# Substitutions in a minibinder against a Bacteroidota DUF4197 domain-containing protein

The binder covered a largely hydrophobic helical stretch at the N-terminus of a Bacteroidota DUF4197 domain-containing protein, plus a neighbouring patch bearing two lysines. All complexes were modelled, so structures and binding outcomes alike were predictions rather than measurements.

Target: MKKILILSALILGLNFVSHAQSLLSKVGTAAAASTGFDAASLASGIIGKLTPALSLTPAQKPTVTTIVKDFLVQKATIMATQKTDPAAYQSKFGKLFSGLKSKLGTALTVAQLAKFTSLKPATPSASNVLSQLFY

Starting binder: SLFDYIIDIILVIIVSLILQTIYDSLEYIVNYVIDYIERRRNNGNYNEEDEELSDRLIFALSTLIERAMDFDEYLQSWLIRFFERRANQ

Structure prediction before any mutation:
Amino acid sequence: MKKILILSALILGLNFVSHAQSLLSKVGTAAAASTGFDAASLASGIIGKLTPALSLTPAQKPTVTTIVKDFLVQKATIMATQKTDPAAYQSKFGKLFSGLKSKLGTALTVAQLAKFTSLKPATPSASNVLSQLFY
Amino acid sequence: SLFDYIIDIILVIIVSLILQTIYDSLEYIVNYVIDYIERRRNNGNYNEEDEELSDRLIFALSTLIERAMDFDEYLQSWLIRFFERRANQ
């Protein structure tokens, strides 16, 4: 009986998290009109670079794609503050990045996650789409 | 006992209703503010002051959603710990 109650609470939480992600996506889309930050387009380009760099399996690719897209959607909601309040941006970005690493850690092997960390560009670069994950 | 199970079920229902109400209210607010922003953007008089307001509203919505998700996590964690403590007593 207690396992059923705990399982019910977990299922309830997953349902509401999905609803919250949908609302974040709406907010991120509205932000893209002001910032030009298109989360879906960038996610596609980033996965194109991550797949060969990390040797992603076909089983891993959908999960990693979702994790990266959700990160970029959230990043889109704060992009406008990068110019006007850099300290607020850095605080929220730090939290978003920690969540990205944690979620990737559940989907990637230890070796893949170590390789991901090594992919960080030395400086932000418009020509390197991976900069969007680290900066 | 049977009464403990009934009380536990009622507690889950109450938490579920609280969270449902919060997320329904949040959805209404987000849709209303986004509709407002989009109408302002489609107005021929859209200016820098309107863009600053839109940026502030978007940031506030992001923060509000984050706080709702934090509260959801808190309630879920509290509920699980409550059932675990009761099981161990």

The 89-residue binder laid two helices along target M1 to S34, and its second helix also reached the patch between target T77 and K95. Each round modified the reference, meaning the best design so far, and only improvements were carried forward.

## Round 1: Y5->A, V30->R, I34->V

Y5->A, V30->R and I34->V were predicted to impair binding severely. Binder Y5 had rested on target M1, V30 on target L23, and I34 on target K26, V27 and A30. The variant could not be placed reliably. Arginine beside a leucine may have been costly, but its effect was not isolated.

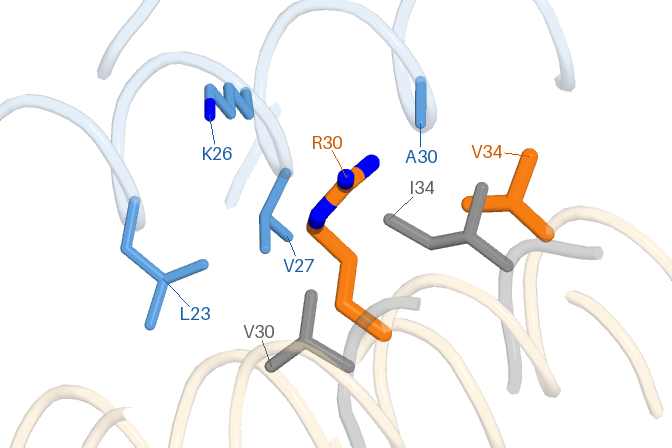
V30->R and I34->V near target L23, K26, V27 and A30, with old side chains gray, new ones orange and target residues blue. Dashes in these pictures mark polar contacts in a single prediction; some don't hold up in repeat predictions, and the text doesn't count them.

## Round 2: Y5->F, I34->V, F83->L

Predicted binding was essentially unchanged by Y5->F, I34->V and F83->L. Binder F5 added target L5 and binder L83 added target I6, while the shorter V34 lost target V27. These hydrophobic gains and losses may have cancelled out.

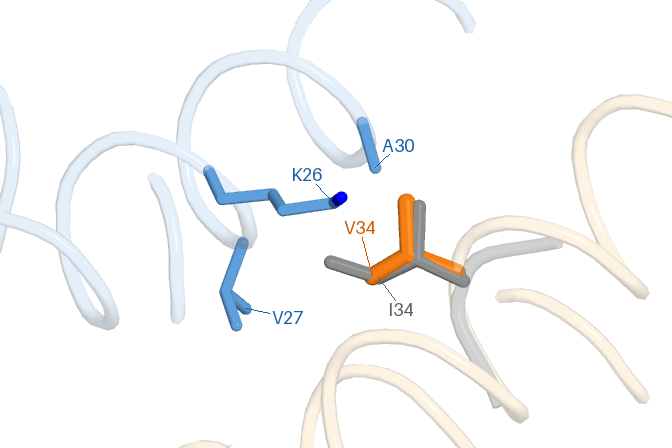
I34->V beside target K26, V27 and A30.

## Round 3: Q76->M

Q76->M was predicted to improve binding and was kept. Glutamine had only grazed target A9, L10, L12 and G13, whereas methionine settled against A9, L12 and G13. A flexible nonpolar chain probably suited the shallow surface left by alanine and glycine better than an amide did.

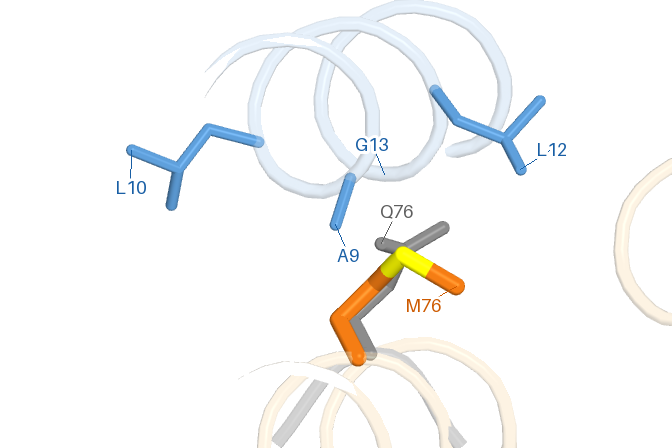
Q76->M beside target A9, L10, L12 and G13.

## Round 4: I34->L, M69->E, F82->Y

With I34->L, M69->E and F82->Y, the modelled interface improved, and all three entered the reference. Binder L34 kept isoleucine's partners, and Y82 made no lasting contact. Binder E69 stayed against target A20 and hydrogen-bonded to target Q21, a plausible but unisolated source of the gain.

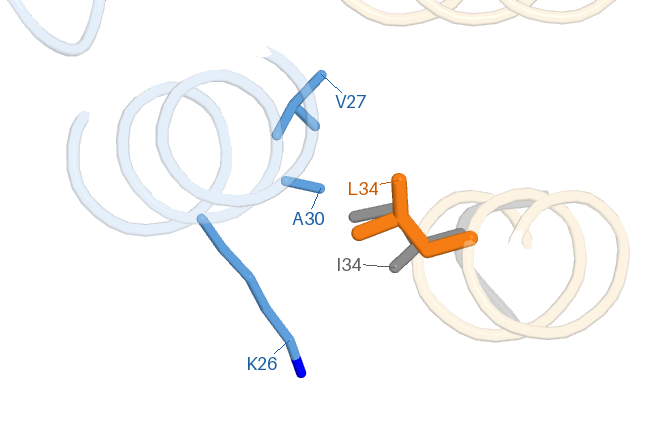
I34->L beside target K26, V27 and A30.

## Round 5: F83->M

The F83->M variant was expected to be a weaker binder. Both side chains lay against target L5 and I6, so local contacts did not explain the decline. Elsewhere, packing around target F16 and L23 was rearranged.

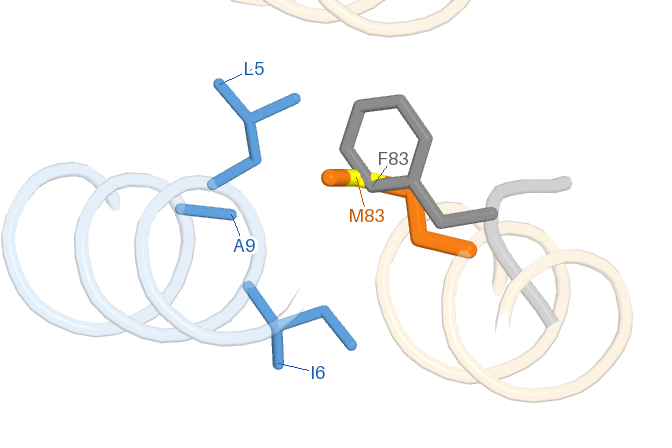
F83->M beside target L5, I6 and A9.

## Round 6: S16->Y, E66->D, D72->T

S16->Y, E66->D and D72->T yielded a design expected to be a stronger binder, which became the reference. Serine had touched only target L12, while tyrosine also reached target F16, perhaps burying more hydrophobic surface. Binder D66 preserved the salt bridges to target K92 and K95, and T72 loosened contact with target G13 and F16.

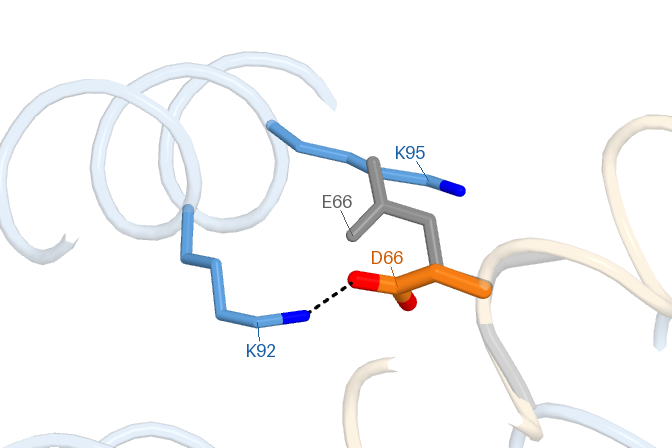
E66->D beside target K92 and K95.

## Round 7: Y23->F, F83->L, A87->L

The modelled interface held steady under Y23->F, F83->L and A87->L, so the reference stood. Binder F23 still covered target F16, H19 and A20, and L83 still met target L5 and I6. Binder L87 reached target K3 as well as K2, without evident benefit.

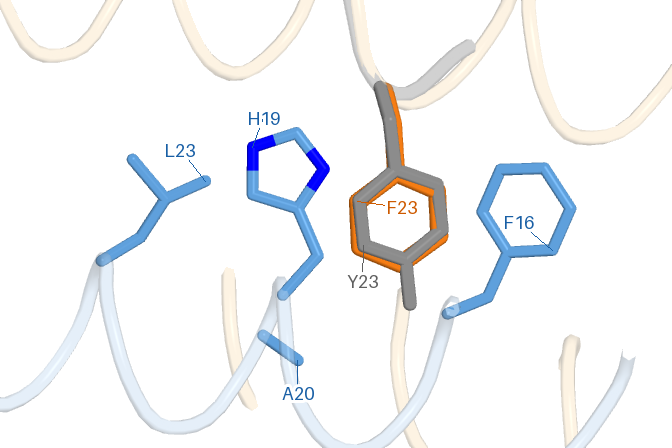
Y23->F beside target F16, H19, A20 and L23.

## Round 8: F59->M, I65->F, A87->R

After F59->M, I65->F and A87->R, the modelled interface deteriorated sharply, leaving no trustworthy arrangement. Binder F59 had nestled among target I78, T81, A88 and K92, and I65 against target A20, L23 and L24. Reshaping either contact could have been responsible, as could placing arginine near target K2.

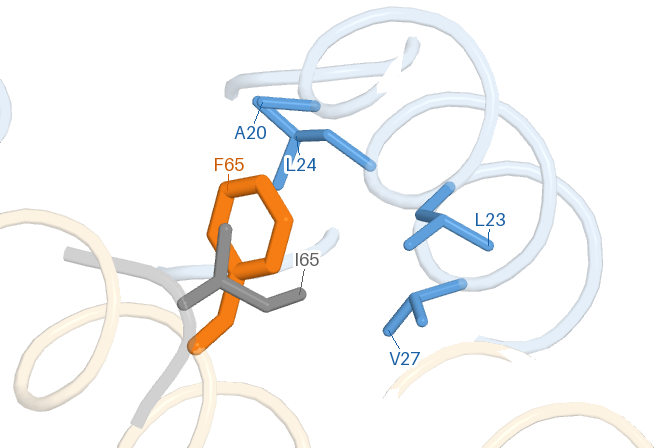
I65->F beside target A20, L23, L24 and V27.

## Round 9: E69->Q, E73->I, E84->N

Together, E69->Q, E73->I and E84->N were predicted to impair binding. Binder Q69 kept the hydrogen bond to target Q21 but lost the salt bridge that E69 had by then formed with target K95. Binder D66 lost its bridge to that lysine too. Positions 73 and 84 remained peripheral, suggesting that the charge at 69 mattered.

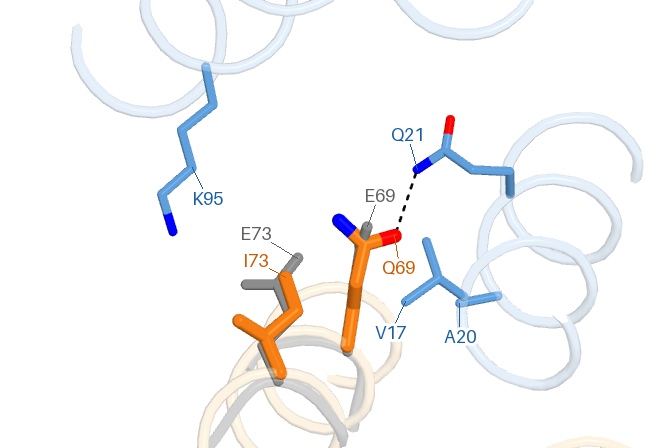
E69->Q and E73->I near target V17, A20, Q21 and K95.

## Round 10: Y23->H, D70->P, E84->D

A much weaker binder was expected from Y23->H, D70->P and E84->D. No dependable complex emerged. Binder Y23 had covered target F16, H19 and A20, and D70 had paired with target K95. Proline removed that charge and may have distorted the second helix, while histidine offered less hydrophobic surface.

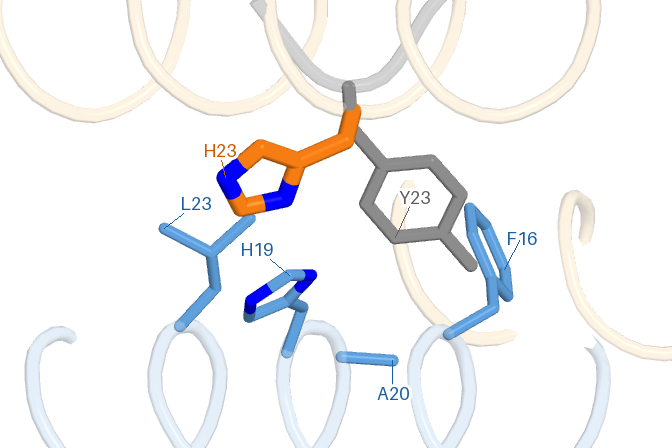
Y23->H beside target F16, H19, A20 and L23.

## Round 11: E69->M, F83->L, E84->I

The modelled interface deteriorated with E69->M, F83->L and E84->I. Binder M69 still touched target V17 and A20 but gave up the polar links to target Q21 and K95. Binder L83 kept its partners and I84 gained target I6, which apparently did not compensate.

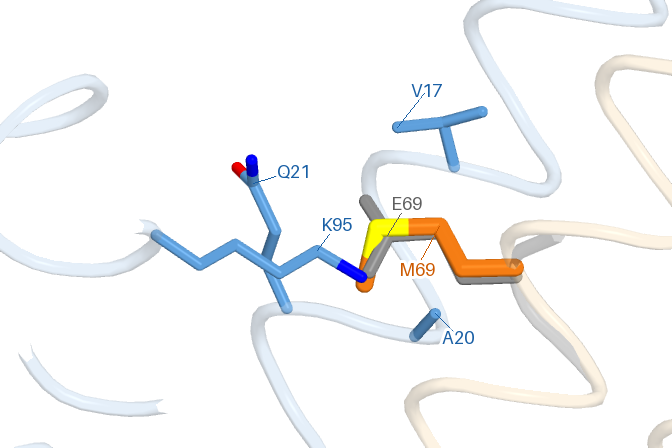
E69->M beside target V17, A20, Q21 and K95.

## Round 12: V30->I, N31->D, T63->D

V30->I, N31->D and T63->D were predicted to improve binding and were carried forward. Valine had merely brushed target V27, whereas the larger isoleucine engaged both target L23 and V27. Binder D31 and D63 turned hydrogen bonds into salt bridges with target K26 and K92, respectively. Fuller packing and charge pairing may both have helped.

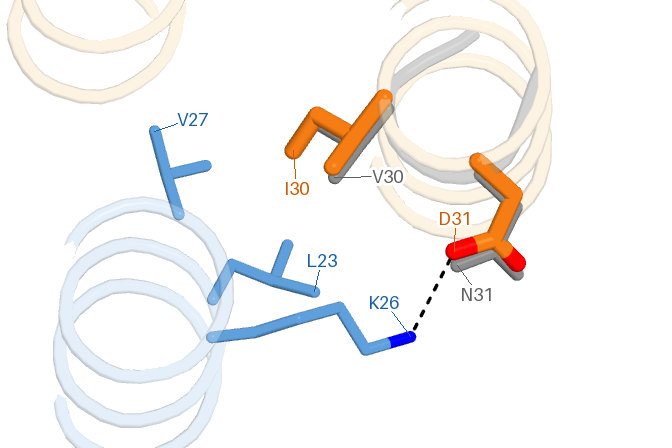
V30->I and N31->D near target L23, K26 and V27.

## Round 13: Y16->S, I30->V, S62->V

The design carrying Y16->S, I30->V and S62->V was expected to be a far weaker binder. The two reversions surrendered their packing on target F16, L23 and V27, and binder V62 only skimmed target L24 and V27. This suggested that bulk at 16 and 30 was useful, although V62 may have shared the blame.

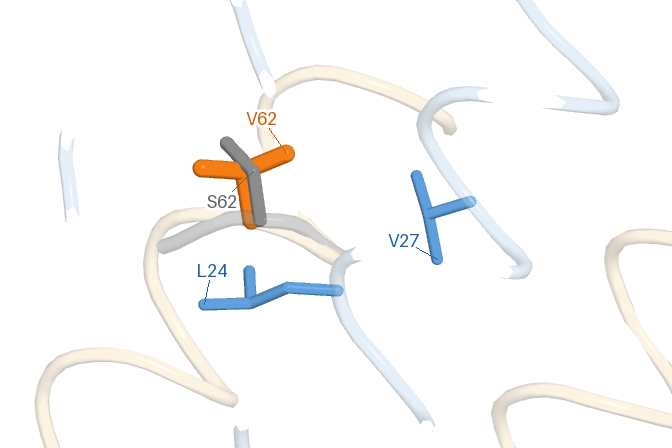
S62->V near target L24 and V27, with the old binder laid onto the new pose.

## Round 14: D55->M, I58->Q, D66->E

D55->M, I58->Q and D66->E were predicted to impair binding greatly. Binder residue 55 moved from target A80 to T35, and Q58 traded packing on target T77 for a hydrogen bond to target S34. Binder E66 bridged target K92 but no longer K95. Together these changes seemed to loosen the hold on the lysine-bearing patch.

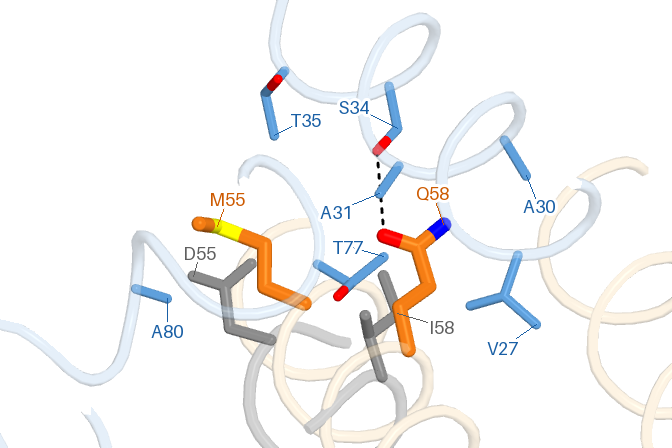
I58->Q and D55->M near target V27, A30, A31, S34, T35, T77 and A80.

## Round 15: D55->L, F59->I, D63->A

Under D55->L, F59->I and D63->A, the modelled interface deteriorated badly. Binder L55 left target A80, which I59 now touched in place of phenylalanine's broad footprint. Binder A63 could not pair with target K92. Lost packing and lost charge probably both contributed.

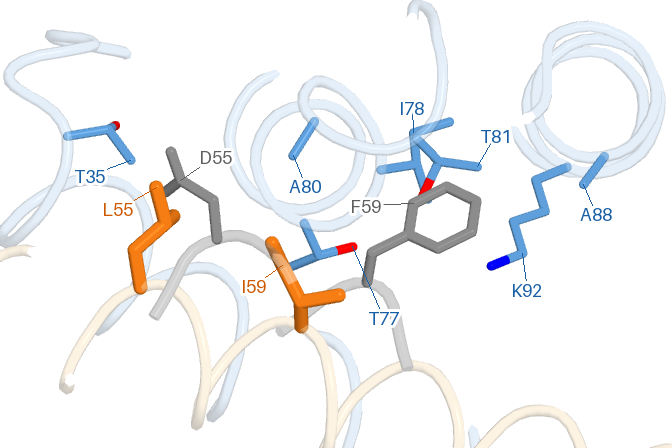
F59->I and D55->L near target T35, T77, I78, A80, T81, A88 and K92.

## Round 16: D50->E, S62->V, D66->E

A far weaker binder was predicted for D50->E, S62->V and D66->E. Binder residue 50 had no stable contact before or after, and E66 again lost target K95. Binder V62 pressed against target L24 and T77, possibly displacing its neighbours, since I58 lost target T77 and F59 lost target I78.

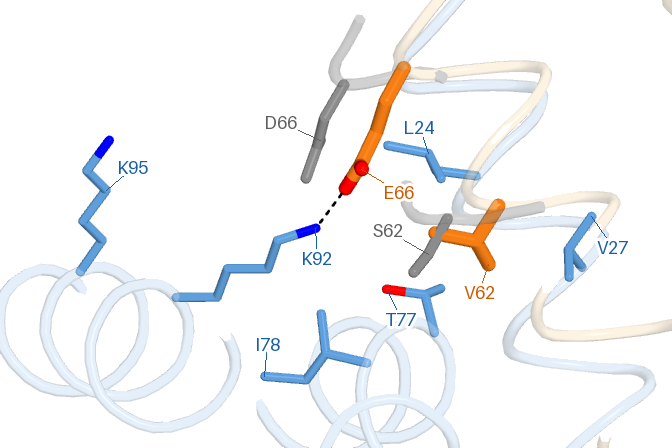
S62->V and D66->E near target L24, V27, T77, I78, K92 and K95.

## Final design

The best design came from round 12 and was expected to be a far stronger binder than the starting one, with a confidently modelled interface. It carried S16->Y, V30->I, N31->D, I34->L, T63->D, E66->D, M69->E, D72->T, Q76->M and F82->Y.

Final binder: SLFDYIIDIILVIIVYLILQTIYDSLEYIIDYVLDYIERRRNNGNYNEEDEELSDRLIFALSDLIDRAEDFTEYLMSWLIRYFERRANQ

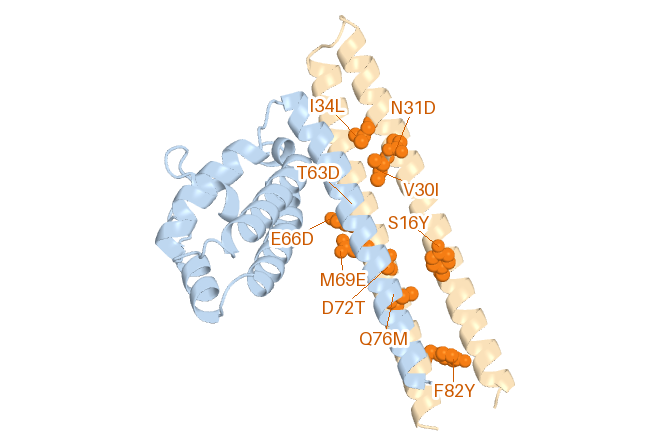
The final complex, with the target pale blue, the binder pale orange and side chains differing from the start as orange spheres.

## What the target wanted from a binder

The predictions favored hydrophobic coverage of the target's N-terminal stretch: aromatics at binder 16 and 23 around target F16, aliphatic chains at binder 30, 34 and 65, and methionine at 76, the only improvement tested alone. At binder 83, phenylalanine outperformed methionine, and leucine appeared tolerable.

On the neighbouring patch, they favored keeping binder I58 and F59. Acidic side chains suited the lysines, with binder E27 and D31 facing target K26, and binder D63, D66, E69 and D70 surrounding target K92 and K95.

The predictions disfavored designs that removed the acid at binder 55, 63 or 69, lengthened D66, or introduced arginine at 30, valine at 62 or proline at 70. Each of these came with other substitutions, so their individual costs remained uncertain.